Scientist: How does a nanobody grip two helices whose surface mixes small alanines with polar lysine, asparagine and serine? That is the problem at this site on a bacterial copper chaperone.

Target sequence: MITLTIPNMTCGGCAKSVTKALLNVDAQAQIETDPTTRKVQVKSNIEESTLRTALSAAGYPADPA

Starting nanobody: QVQLVESGGGLVQAGGSLRLSCVVSGSISSNVVMGWYRQAPGKQRELVAAIYSGVPPAYVDSVKGRFTISKDNAKKTVYLQMNSLKPEDTADYFCNLLDLDSDDGFVWGQGTQVTVSS

The predicted pose of the binder on its target:
């Protein structure tokens, strides 16, 4: 389980886009978003660096660890 | 609906180059992320590169400096320029479309095989 902070994820619509971007990489991922805190919790077998790459490519770069 | 057709795969010697093309047909919004994924025998499909309007292209570490993703909006085509190819780049390469405005989200092409011989 990793936690990412995504400054651009400011609303429910943005949270849906973040979720779609992550599921595109790993359809088995378990994802919880909180646009109020701008945090996303992800459980996935995919490397964190690849998940971060997918988020950046969708316009939702995560803050550095 | 939206369809993706890849082309440009083939057999190439290590150190060589190939350019893959992905033509998008059908009606799509402007809010889409295009990407290339690859799947080697016995492995899971992995992200290679992705492109989205207004955002720098993104690459996984194993291809940075060797591969370039680009897009021609007039032709509705996404390219993957692959240089300095290595045998470990051997895989089926799949075009992917993520529509951020659609509930159906994901479209995949049928793939194009790239084989890099040593």
């Amino acid at each position: 389980m990793i936690t990412l902070t995504i400054p651009n994820m400011t609303c429910g619509g943005c949270a849906k886009s973040v979720t779609k971007a992550l599921l595109n990489v790993d359809a088995q991922a378990q994802i919880e978003t909180d646009p109020t805190t701008r945090k996303v919790q992800v459980k996935s077998n995919i490397e964190e660096s690849t998940l971060r790459t997918a988020l950046s490519a969708a316009g939702y770069p995560a803050d550095p660890a | 609906q939206v369809q993706l057709v890849e082309s440009g795969g083939g057999l190439v010697q290590a150190g060589g180059s190939l350019r893959l093309s992905c033509v998008v047909s059908g009606s799509i919004s402007s809010n889409v992320v295009m990407g290339w994924y690859r799947q080697a025998p016995g492995k899971q499909r992995e992200l290679v590169a992705a492109i989205y309007s207004g955002v720098p292209p993104a690459y996984v570490d194993s291809v940075k400096g060797r591969f370039t993703i680009s897009k021609d909006n007039a032709k509705k085509t996404v390219y993957l320029q692959m240089n300095s190819l290595k045998p470990e780049d051997t895989a089926d390469y799949f075009c992917n479309l993520l529509d951020l405005d659609s509930d159906d989200g994901f479209v995949w092409g049928q793939g194009t095989q790239v084989t890099v011989s040593s």

Colleague: It must cover the nonpolar patches while satisfying the polar groups. The structures and binding effects here may be plausible, but all are computed, not measured. Numbering runs sequentially along each chain, not by an antibody scheme.

Initially, the binder's CDR3 loop lies along the target helix bearing Ser17, Lys20 and Asn24. CDR1, CDR2 and framework Leu47 meet the target from Thr50 to Gly59. Each design is compared with the best so far, the template.

Scientist: What do V55G and N96E do in the binder?

Colleague: Together they are predicted to weaken binding. Binder Val55 grazes target Ser56, Ala57 and Gly59, while binder Asn96 hydrogen-bonds to target Asn24. Glutamate trades an amide donor for a charge, which may matter, but the design has no reliable pose and either replacement could be responsible.

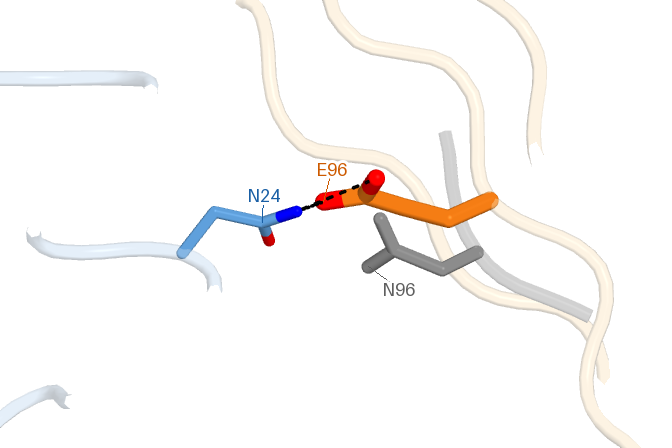
N96E is shown beside target Asn24, with the old side chain gray, the new one orange and the target blue. Dashes in these pictures mark polar contacts in a single prediction; the description keeps to bonds found in a majority of the models.

Scientist: And Y52E with D101G?

Colleague: This design is predicted to bind far more weakly. Binder Tyr52 in CDR2 rests on target Ala58 and Gly59, whereas binder Asp101 only brushes target Lys20. A carboxylate may suit that uncharged patch poorly, though the new contacts are uncertain and the two effects cannot be separated.

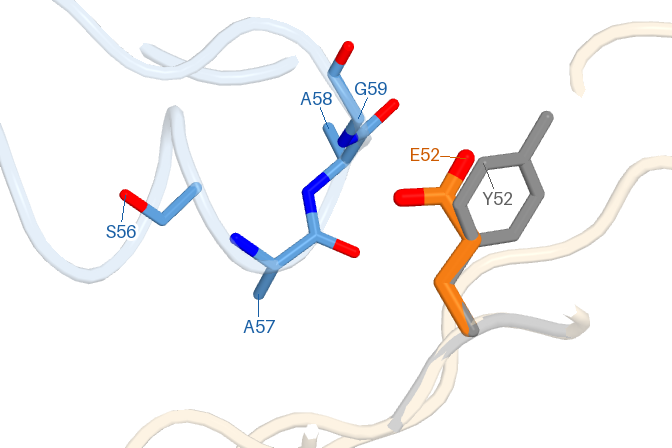
Y52E is laid onto the template's pose near target Ser56, Ala57, Ala58 and Gly59.

Scientist: What about S102Y in CDR3?

Colleague: It is predicted to be neutral, so serine stays. Both residues make a backbone hydrogen bond with target Lys20, which may explain why a larger side chain changes little.

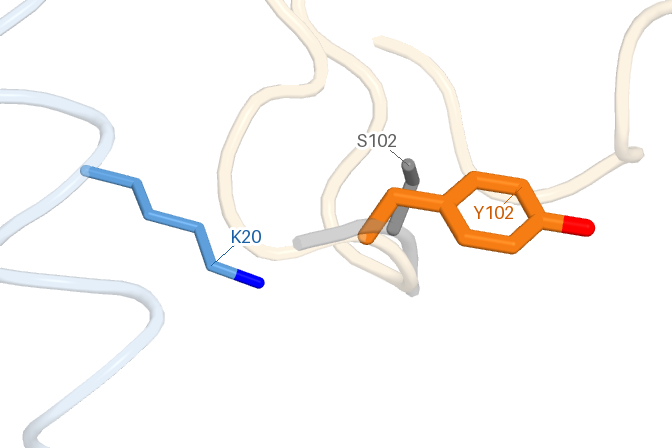
S102Y appears with target Lys20.

Scientist: What do N96R and L98V do in the same loop?

Colleague: They are predicted to weaken binding greatly, so neither is kept. In the template, binder Asn96 hydrogen-bonds to target Asn24, and binder Leu98 lies against target Lys20, Ala21 and Asn24. The long, charged arginine may fit poorly where the amide sits, and the shorter valine may leave part of the helix uncovered. The design's position on the target is unclear, and neither replacement can be singled out.

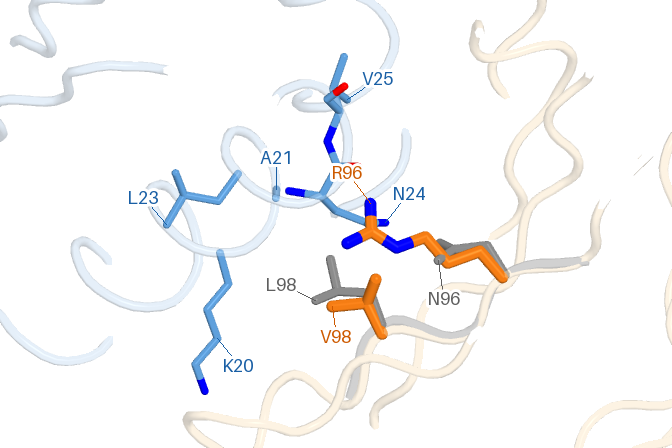
L98V and N96R are laid onto the template's pose near target Lys20, Ala21, Leu23, Asn24 and Val25.

Scientist: And D101E?

Colleague: Predicted binding is about the same, and the template stands. Aspartate's glancing contact with target Lys20 disappears, as does binder Leu100's packing against target Ser17. Neither acid seems to contribute much directly.

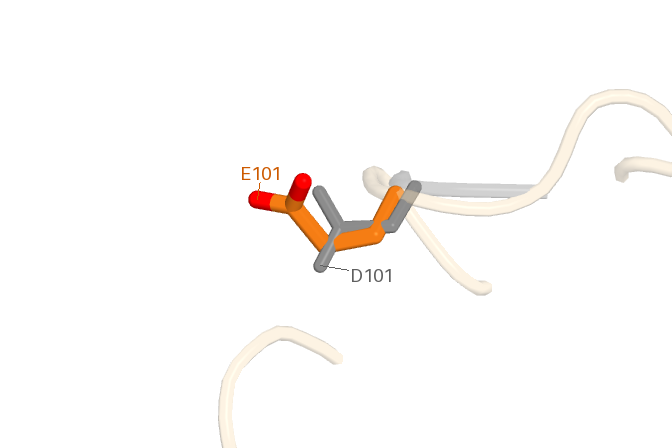
D101E is shown with no target residue near enough to draw.

Scientist: How does L100I fare?

Colleague: It is predicted to be deleterious. Binder Leu100 touches target Ser17 and makes a backbone hydrogen bond with target Lys20. With isoleucine, no dependable arrangement emerges. Branching closer to the backbone may disturb the loop's fit.

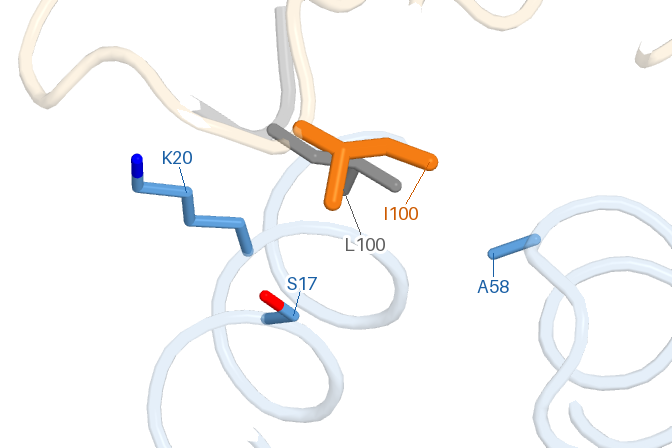
L100I is shown with target Ser17, Lys20 and Ala58.

Scientist: What happens with V33A in CDR1?

Colleague: Weaker binding is predicted, so the starting design remains the template. Binder Val33 sits against target Ala58. Alanine may be too short to reach so small a partner, although its placement is uncertain.

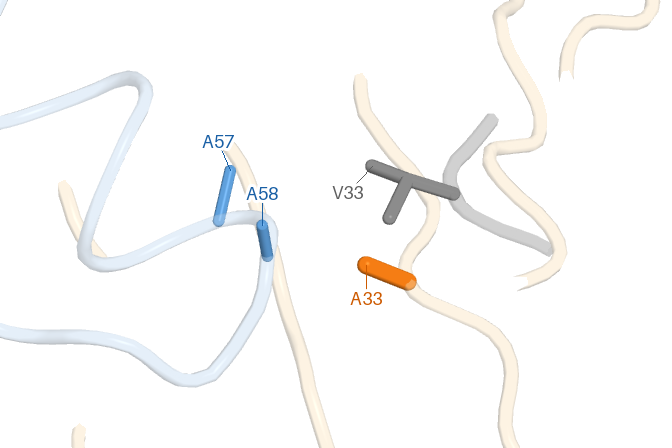
V33A appears beside target Ala57 and Ala58.

Scientist: What about P57A with L100F?

Colleague: They are predicted to strengthen binding, and both enter the template. Binder Phe100 keeps leucine's interactions and adds packing against target Lys20 and Ala58. Binder position 57 makes no steady contact before or after. Nearby, binder Val55 settles onto target Ala57 and Gly59, while binder Tyr52 leaves that glycine. The broad ring plausibly covers more nonpolar surface, but removing proline could also help CDR2 adjust.

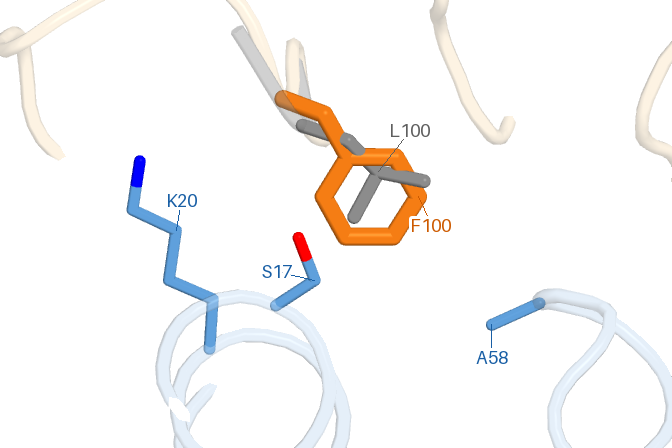
L100F is shown with target Ser17, Lys20 and Ala58.

Scientist: And Y52N with G54R?

Colleague: This design is predicted to bind more tightly and becomes the template. Binder position 52 exchanges packing on target Ala58 for a hydrogen bond to the backbone of target Ala57, a polar partner that a short amide can use. Binder position 54 has no lasting contact either way. Binder Ala58 also gains contact with target Thr53, and binder Phe100 with target Ala21. The credit belongs to the pair.

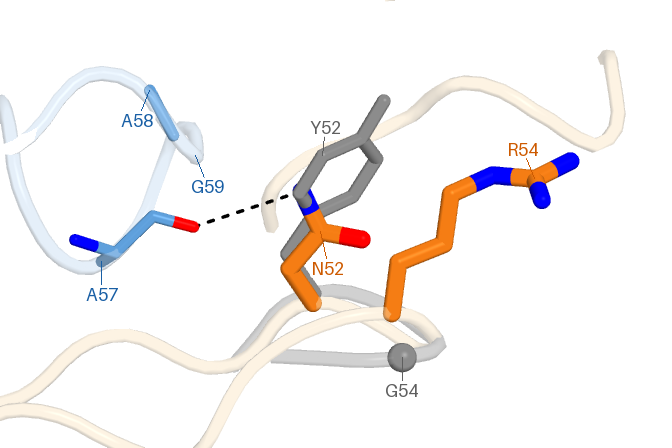
Y52N and G54R appear with target Ala57, Ala58 and Gly59.

Scientist: What does V33L do?

Colleague: It is predicted to be beneficial and is carried forward. Binder Leu33 reaches target Ala57 as well as Ala58, although binder Leu98 and Phe100 lose their packing against target Ala21. The progression from alanine through valine to leucine suggests that nonpolar reach matters here.

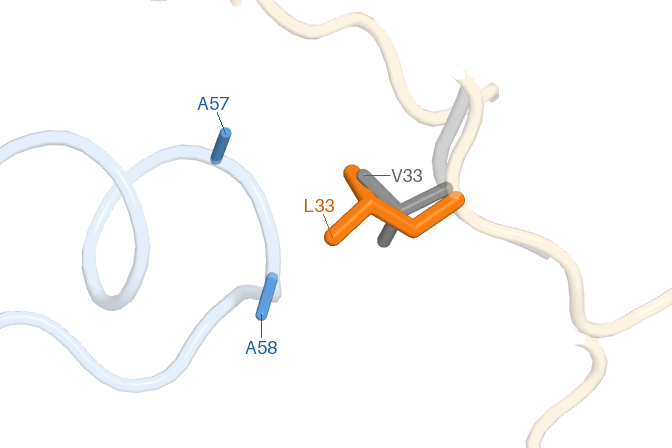
V33L is shown against target Ala57 and Ala58.

Scientist: And Y59D in CDR2?

Colleague: That replacement is predicted to weaken binding, so tyrosine stays. Either residue merely skims target Thr53. However, binder Leu47 and Ala58 lose their packing on that threonine, while binder Tyr37 gains a hydrogen bond to the backbone of target Asn24. Binder Tyr59 may therefore help indirectly, by positioning its neighbors.

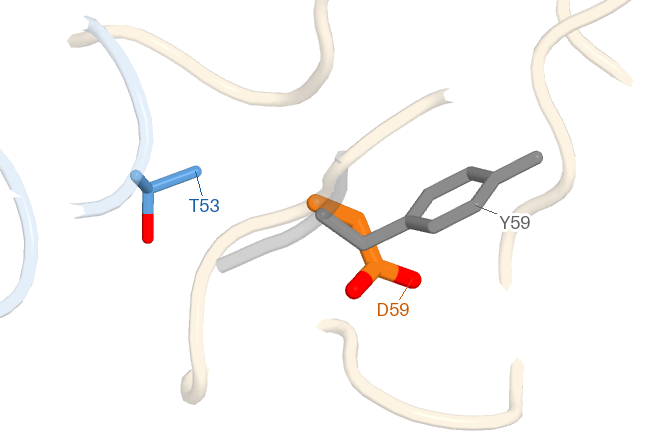
Y59D appears beside target Thr53.

Scientist: How about N52P with L98Y?

Colleague: The pair is predicted to be strongly deleterious, with no trustworthy pose. In this template, binder Asn52 only lightly touches target Ala57 and Ala58, so its hydrogen bond is not constant. Binder Leu98 lies against target Lys20 and Asn24. Proline could distort CDR2, or tyrosine could crowd the helix.

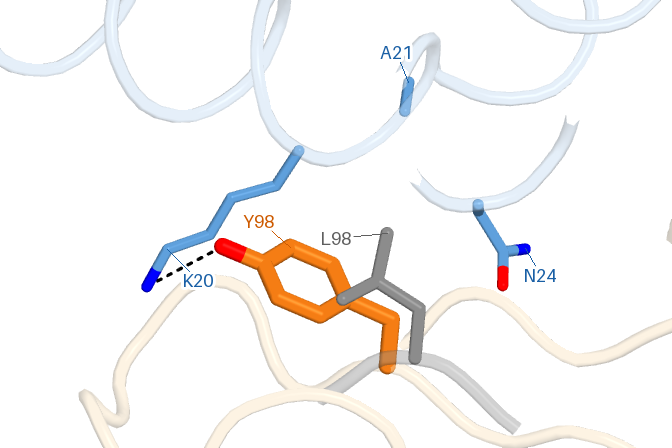
L98Y is shown with target Lys20, Ala21 and Asn24.

Scientist: What follows from P56R and A58D in CDR2?

Colleague: Tighter binding is predicted, and both join the template. Where proline makes no steady contact, binder Arg56 hydrogen-bonds to the backbone and side chain of target Ser56 and packs against it and target Pro61. Binder Asp58 retains alanine's contacts with target Thr53 and Ala57, adding packing and a hydrogen bond at target Ser56. A serine hydroxyl can both donate and accept, so it can suit both partners. These gains apparently outweigh binder Val55's lost packing on target Ala57 and Gly59, and binder Tyr37's on target Val25.

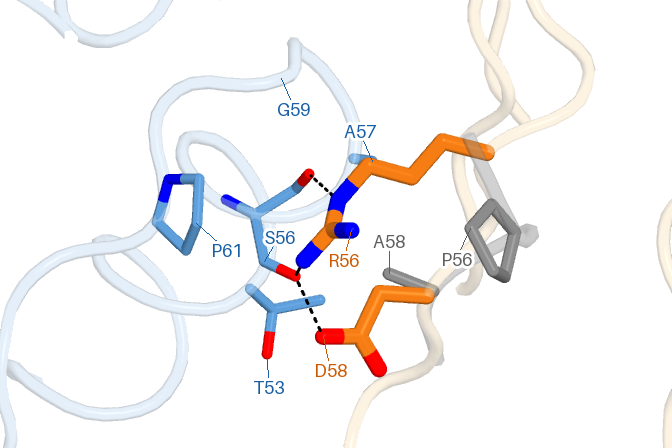
A58D and P56R appear with target Thr53, Ser56, Ala57, Gly59 and Pro61.

Scientist: And the reversal D58A alone?

Colleague: It is predicted to weaken binding, so aspartate stays. Alanine still touches target Thr53 and Ala57 but gives up target Ser56, and binder Arg56 stops packing against that serine too. This isolates a contribution from binder Asp58, perhaps partly through steadying the arginine.

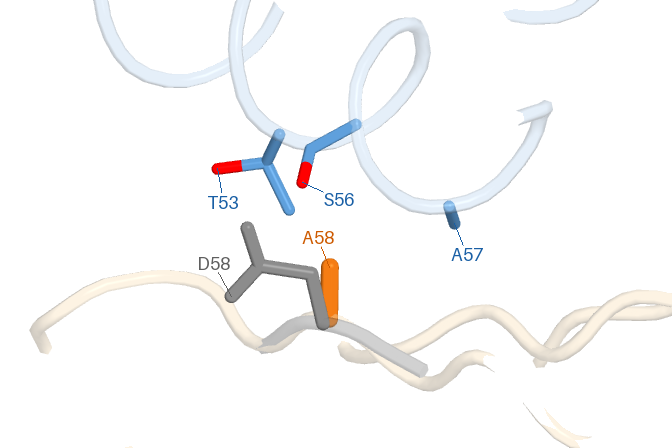
D58A is shown with target Thr53, Ser56 and Ala57.

Scientist: What about F106P in CDR3?

Colleague: It is predicted to be beneficial, giving a new template. Binder Phe106 lies against target Leu23 and Asn24, whereas proline scarcely reaches Asn24. Binder Phe100 regains target Ala21, but the contacts alone do not explain the gain. Proline might favor a useful loop shape.

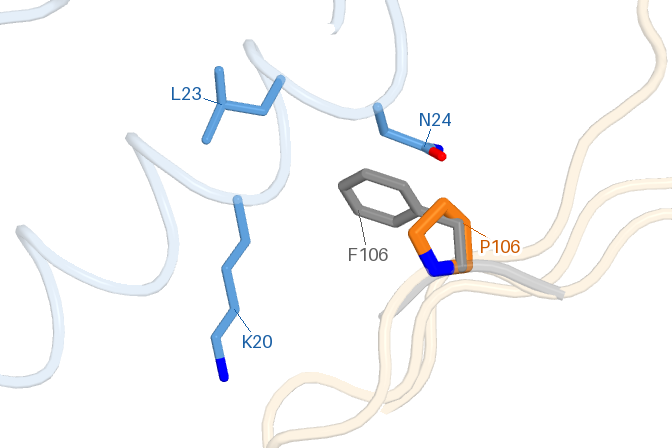
F106P appears near target Lys20, Leu23 and Asn24.

Scientist: And L98N with S102G?

Colleague: This design is predicted to bind much more weakly and is not kept. In the template, binder Leu98 covers target Lys20 and Asn24, and binder Ser102 has a backbone hydrogen bond with that lysine. The new design cannot be placed with confidence. Lost nonpolar surface or a more flexible loop could each contribute.

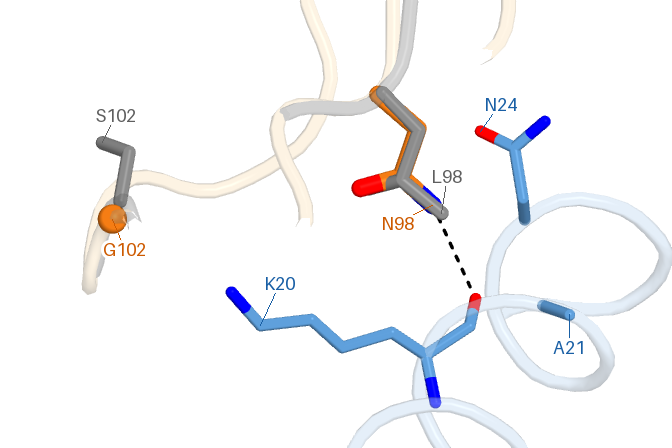
L98N and S102G are shown with target Lys20, Ala21 and Asn24.

Scientist: Which design is best overall?

Colleague: The one carrying V33L, Y52N, G54R, P56R, P57A, A58D, L100F and F106P. It is predicted to bind far more tightly than the start, with a confidently modelled interface.

Final sequence: QVQLVESGGGLVQAGGSLRLSCVVSGSISSNVLMGWYRQAPGKQRELVAAINSRVRADYVDSVKGRFTISKDNAKKTVYLQMNSLKPEDTADYFCNLLDFDSDDGPVWGQGTQVTVSS

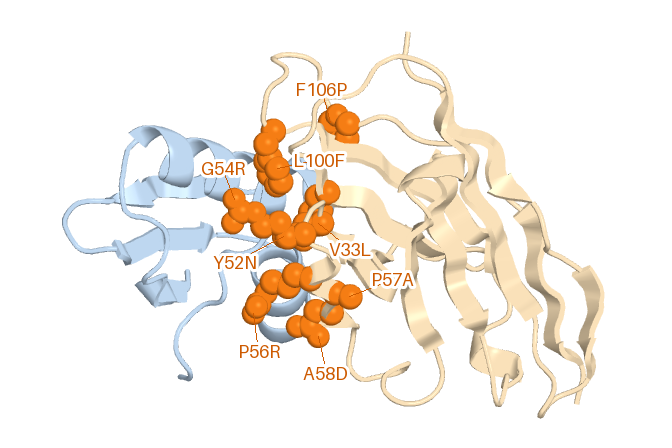
The whole final complex shows the target in pale blue and the binder in pale orange, with side chains that differ from the start as orange spheres.

Scientist: So what does this target want from a binder?

Colleague: The predictions favor nonpolar cover over its alanines, bordered by hydrogen bonds. On one helix, binder Leu33 covers target Ala57 and Ala58, and binder Leu47 covers target Thr50, Thr53 and Ala54. Binder Asn52 offers an amide to the target backbone, while binder Arg56 and Asp58 engage target Ser56. On the other, binder Leu98 and aromatic Phe100 pack around target Lys20, binder Asn96 bonds to target Asn24, and binder position 102 keeps its backbone bond with either serine or tyrosine.

In the binder, the predictions argue against alanine at 33 or 58, isoleucine at 100 and aspartate at 59. They also disfavor charge at 96, glutamate or proline at 52, and replacing Leu98, though those warnings rest only on paired replacements.